# Nanobody replacements against a RelE/StbE family toxin

The nanobody covered a surface of mixed character on its target, an addiction module RelE/StbE family toxin from Actinomycetes: a glycine-rich acidic loop, neighbouring strands bearing aliphatic and acidic side chains, and the start of a helix. All structures and binding effects described here were computed, and none was measured.

Target sequence: MTYRVEFSPSASRQFRKLDGSARRRIQGAIELLQGEPRPSGAKKLVGGDGEWRVRTGDYRIIYEIHDDVLLVLVLAVGHRREIYQRL

Starting nanobody (VHH): QVQLVESGGGSVQAGGSLRLSCAASGQTDSIRRLGWFRQAPGKEREGVAALRRNVGKTYYADSVKGRFTVSLDNAKNTVYLQMNSLKPEDTALYYCAARVIGRIGSTPFDGYDYWGQGTQVTVSA

Numbering is sequential along each chain. Every replacement was made in the nanobody, and each variant was built from and compared with the best design so far.

## p.Gly105Leu

Replacing Gly105 in CDR3 with leucine was predicted to be very harmful. The glycine had formed a backbone-to-backbone hydrogen bond with target Gly47, and the variant could not be placed reliably. Such a close approach may leave little room for a side chain.

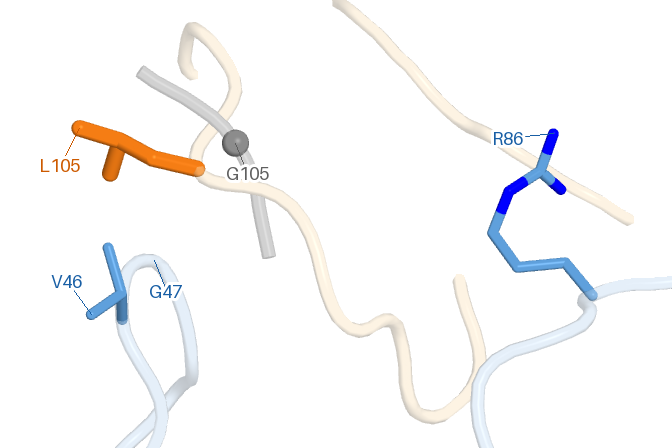
Close-up of p.Gly105Leu with target Val46, Gly47 and Arg86, showing the old side chain in gray, the new one in orange and target residues in blue. These views use one predicted model apiece and draw its polar contacts as dashes; the description keeps to bonds found in a majority of the models.

## p.Gly102Leu

With leucine at CDR3 position 102, the modelled interface deteriorated sharply. The backbone of Gly102 had hydrogen-bonded to target Glu51. No dependable binding mode remained, perhaps because the added bulk displaced that backbone.

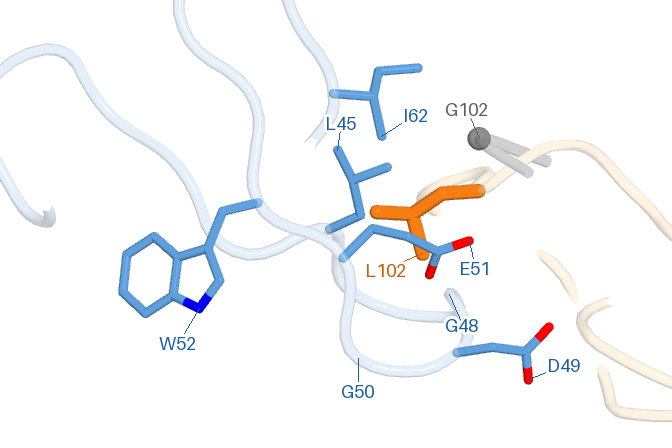
p.Gly102Leu laid onto the earlier pose, near target Leu45, Asp49 and Glu51.

## p.Gly102His

Histidine at the same position ranked far lower than glycine, and the complex became uncertain. Although its ring can form hydrogen bonds, it probably could not fit where the backbone met target Glu51.

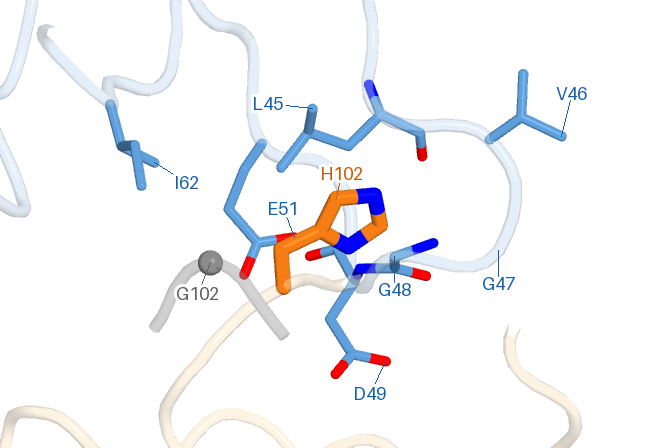
p.Gly102His overlaid on the earlier pose, with target Gly47, Asp49 and Glu51.

## p.Arg103Pro

Proline in place of CDR3 Arg103 made the modelled interaction much weaker. The arginine had only grazed target Gly47, Gly48 and Tyr84, so lost contacts hardly explained the uncertain placement. Proline restricts the backbone and lacks an amide hydrogen, which may have distorted the loop.

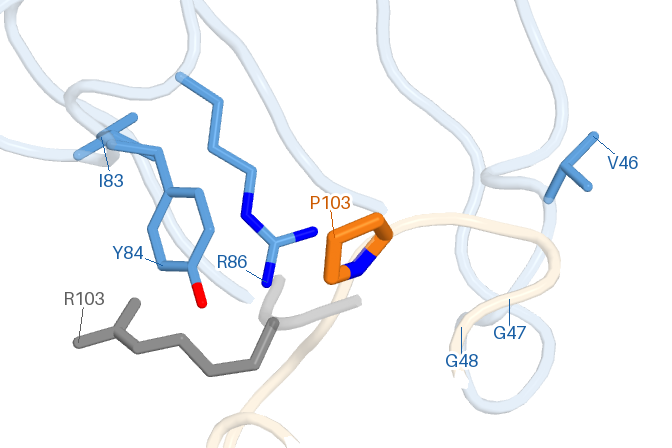
p.Arg103Pro superimposed on the earlier pose, beside target Gly47, Gly48 and Tyr84.

## p.Arg32Val

The variant with valine at CDR1 position 32 was predicted to bind far more weakly. Arg32 had lain against target Asp49 and Leu75 and formed a salt bridge with Glu64. Valine has neither that reach nor that charge, a likely reason why no convincing complex emerged.

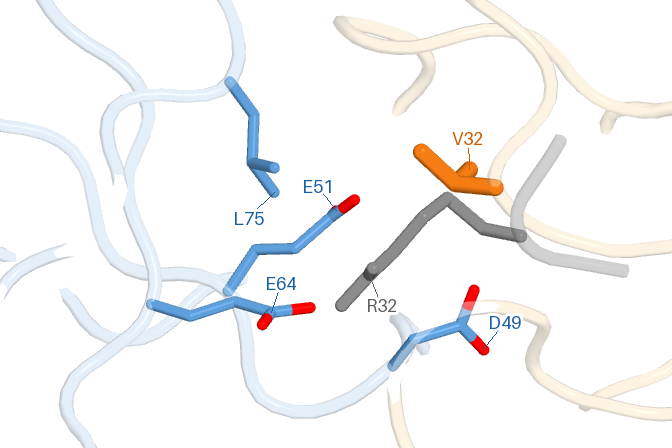
p.Arg32Val with target Asp49, Glu51, Glu64 and Leu75.

## p.Gly102Asn

Asparagine at position 102 was predicted to be strongly harmful. Even this modest polar side chain left the binding mode unresolved, suggesting that the hydrogen bond to target Glu51 depended on glycine's small size or backbone freedom.

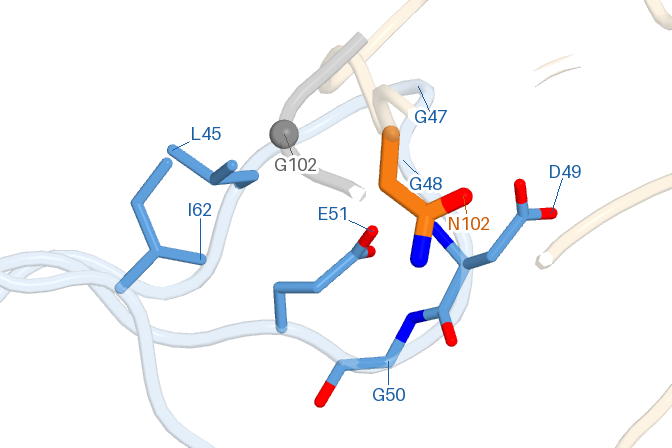
p.Gly102Asn laid onto the earlier pose, near target Asp49, Gly50 and Glu51.

## p.Arg99Glu

When CDR3 Arg99 became glutamate, the design ranked much lower. The arginine had hydrogen-bonded to the backbone of target Gly47 and formed a salt bridge with Asp49. Losing these interactions probably unsettled the complex, and repulsion from Asp49 may have added to the cost.

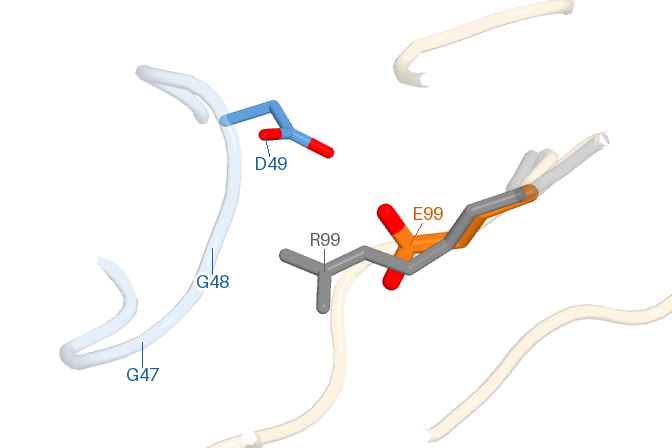
p.Arg99Glu overlaid on the earlier pose, with target Gly47, Gly48 and Asp49.

## p.Arg33Lys

Exchanging CDR1 Arg33 for lysine greatly weakened the modelled interaction. Arg33 had rested against target Asp49 in a salt bridge. Lysine kept the charge but gave no reliable complex, so arginine's reach and flat, hydrogen-bonding guanidinium group seemed to matter.

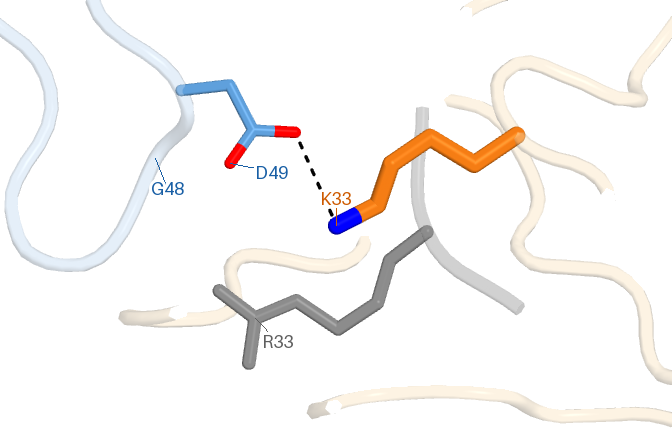
p.Arg33Lys beside target Gly48 and Asp49.

## p.Gly102Gln

Glutamine at position 102 also ranked far lower, with its placement on the target in doubt. Hydrophobic, aromatic and amide side chains had now all fared poorly beside target Glu51, pointing to a constraint of space or backbone shape.

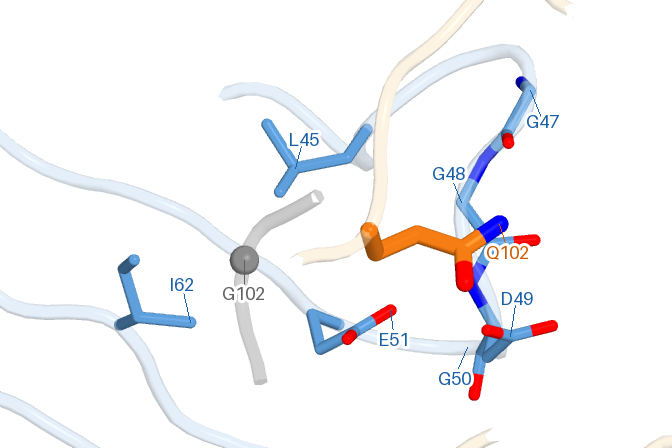
p.Gly102Gln superimposed on the earlier pose, near target Leu45, Asp49 and Glu51.

## p.Ile101His

Histidine in place of CDR3 Ile101 caused the modelled interface to deteriorate severely. Isoleucine had nestled against target Ile62 and Leu75, and the variant had no trustworthy binding mode. A polar ring was presumably a poor match for this aliphatic patch.

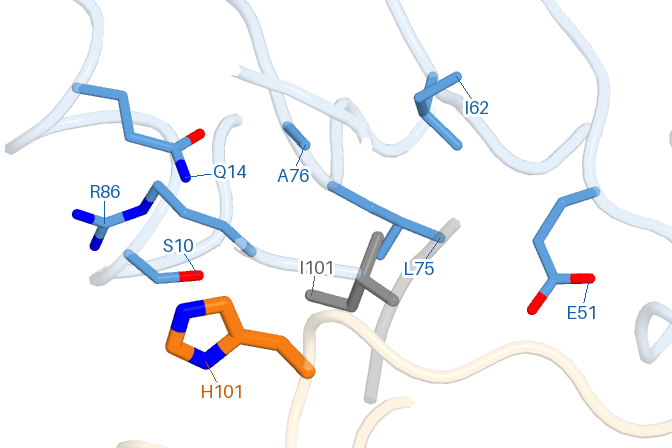
p.Ile101His with target Glu51, Ile62, Leu75 and Ala76.

## p.Arg52Glu

Reversing the charge of CDR2 Arg52 with glutamate was predicted to be highly harmful. The arginine had pressed against target Asp49 and formed a salt bridge with it. The complex became uncertain, plausibly because repulsion replaced attraction. The starting nanobody remained the best design so far.

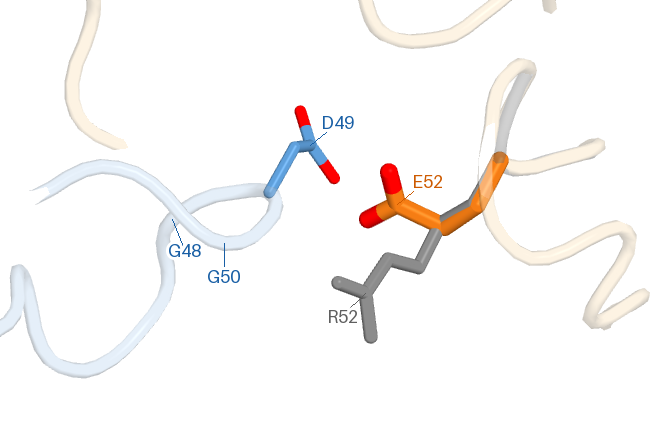
p.Arg52Glu laid onto the earlier pose, beside target Gly48, Asp49 and Gly50.

## p.Val100Gly

Trimming CDR3 Val100 to glycine was predicted to be helpful, and the replacement was carried forward. Both residues had only marginal contact with target Glu51, but nanobody Arg32 now lay against that glutamate. Removing the valine may have given Arg32 room or let the loop relax.

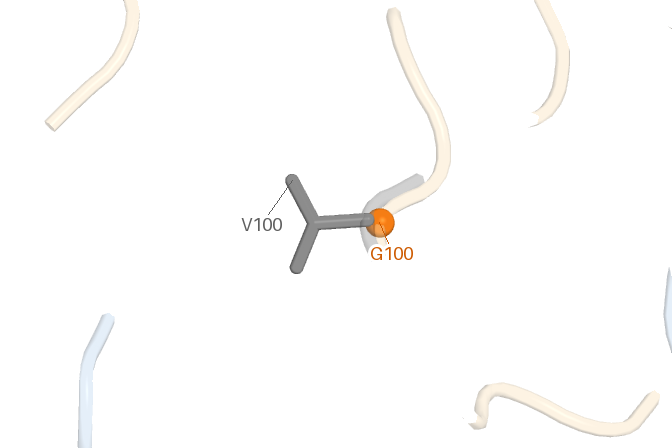
p.Val100Gly, with no target residue close enough to be drawn.

## p.Asn54Arg

With arginine replacing CDR2 Asn54, the modelled interaction got stronger, and this became the best design so far. Asparagine had hydrogen-bonded to target Glu64. Arginine lay along Glu64, formed a salt bridge with it and hydrogen-bonded to the backbone of target Ile65. Its length and charge apparently suited this acidic strand.

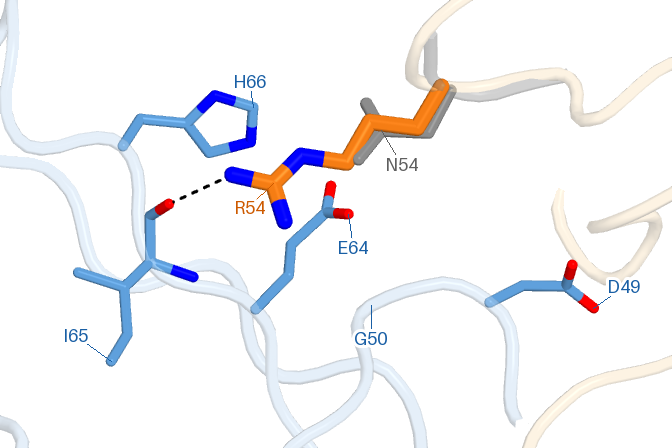
p.Asn54Arg with target Glu64, Ile65 and His66.

## p.Arg99Phe

The variant with phenylalanine at position 99 was predicted to bind much more weakly. The ring could reproduce neither arginine's hydrogen bond to target Gly47 nor its salt bridge with Asp49, and no reliable complex was found. Since both neutral and acidic replacements fared badly, losing arginine seemed to be the shared cause.

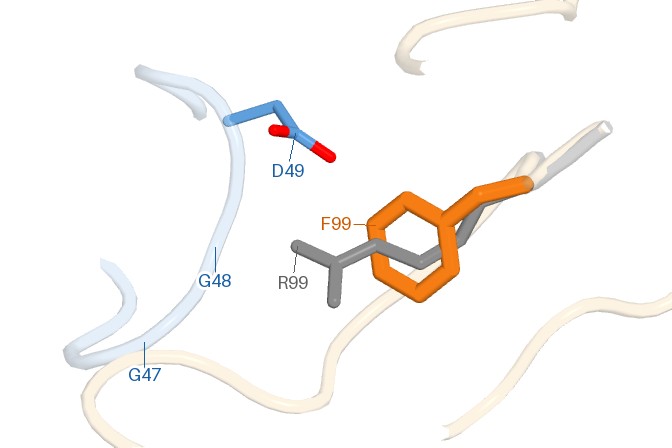
p.Arg99Phe overlaid on the earlier pose, near target Gly47, Gly48 and Asp49.

## p.Ile101Val

Shortening Ile101 to valine improved the modelled interface, and the replacement was kept. Valine met the same target residues, Ile62 and Leu75, so the contacts did not explain the gain. Unlike histidine, it preserved the branched aliphatic character, perhaps with an easier fit.

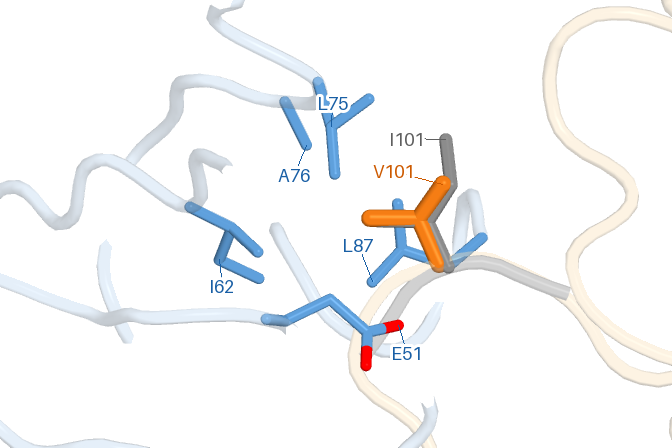
p.Ile101Val with target Ile62, Leu75 and Ala76.

## p.Ser30Thr

Threonine in place of CDR1 Ser30 ranked higher and joined the best design so far. Either residue merely brushed target Ser10, leaving the benefit unexplained by contacts. Threonine's branching may have steadied the loop.

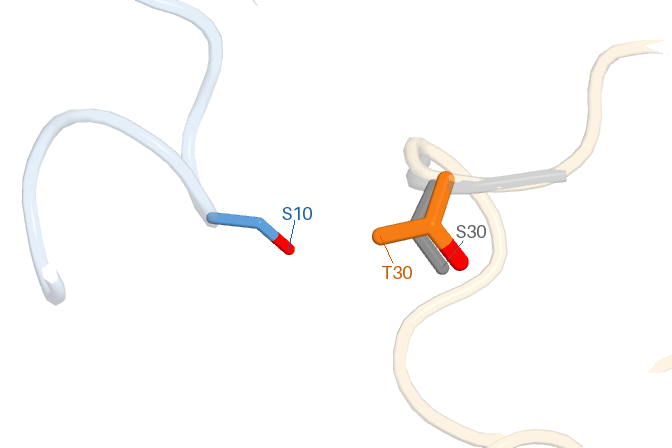
p.Ser30Thr near target Ser10.

## p.Arg32Trp

Tryptophan at position 32 made the modelled interaction far weaker. By now Arg32 formed salt bridges with target Glu51 and Glu64 and a hydrogen bond to the backbone of Asp49. Like valine, tryptophan left the complex unresolved, suggesting that bulk could not substitute for a long, positively charged side chain.

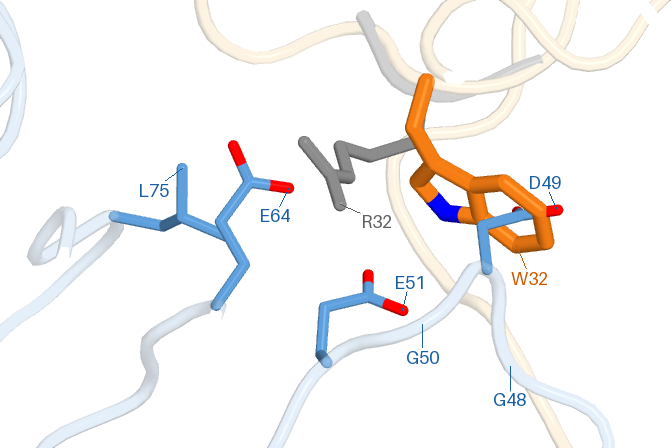
p.Arg32Trp superimposed on the earlier pose, with target Asp49, Glu51, Glu64 and Leu75.

## p.Gln27Tyr

Replacing CDR1 Gln27 with tyrosine was predicted to be harmless, with about the same ranking, and was not carried forward. Glutamine had by then only skimmed target Ser10 and Arg13. Tyrosine settled against Arg13, and nanobody Tyr114 gained a hydrogen bond to the backbone of target Leu87, but these contacts brought no clear net benefit.

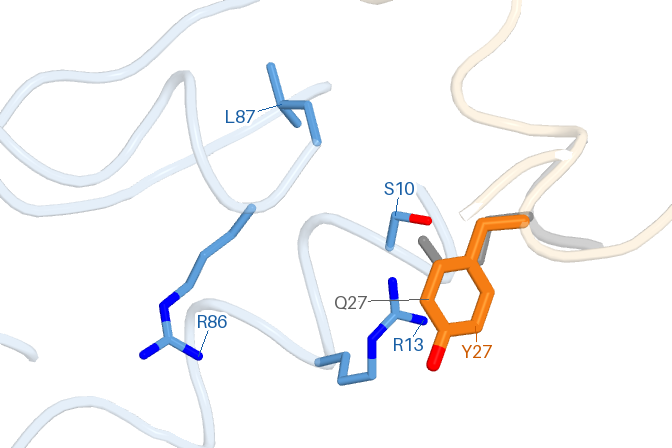
p.Gln27Tyr with target Ser10, Arg13, Arg86 and Leu87.

## The final design and the target's preferences

The best design overall combined p.Val100Gly, p.Asn54Arg, p.Ile101Val and p.Ser30Thr. It ranked far higher than the starting nanobody, and its interface was predicted with confidence.

Final nanobody: QVQLVESGGGSVQAGGSLRLSCAASGQTDTIRRLGWFRQAPGKEREGVAALRRRVGKTYYADSVKGRFTVSLDNAKNTVYLQMNSLKPEDTALYYCAARGVGRIGSTPFDGYDYWGQGTQVTVSA

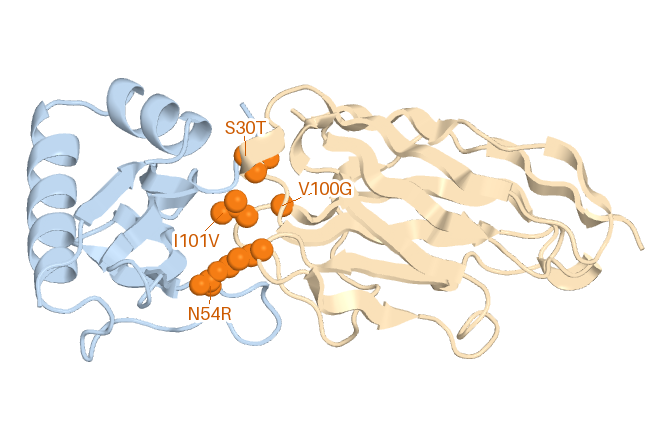
The whole final complex, with the target pale blue, the nanobody pale orange and side chains that differ from the start as orange spheres.

Above all, the predictions favored arginines facing the target's acidic residues. Nanobody Arg33, Arg52 and Arg99 converged on target Asp49, Arg32 bridged Glu51 and Glu64, and Arg54 engaged Glu64 and the Ile65 backbone.

In CDR3, they favored a compact aliphatic residue at 101 against target Ile62 and Leu75, glycine over valine at 100, and glycine at 102 and 105, where the backbone bonded to target Glu51 and Gly47. In CDR1, threonine was preferred to serine at 30. Nanobody Asp29 hydrogen-bonded to target Ser8 and Ser10 but was never varied.

The predictions argued against replacing Arg32, Arg33, Arg52 or Arg99, even with lysine in the case of Arg33, and against side chains at 102 or 105, histidine at 101 and proline at 103. Overall, they favored long, positively charged side chains around a CDR3 loop slim enough to lie close to the target.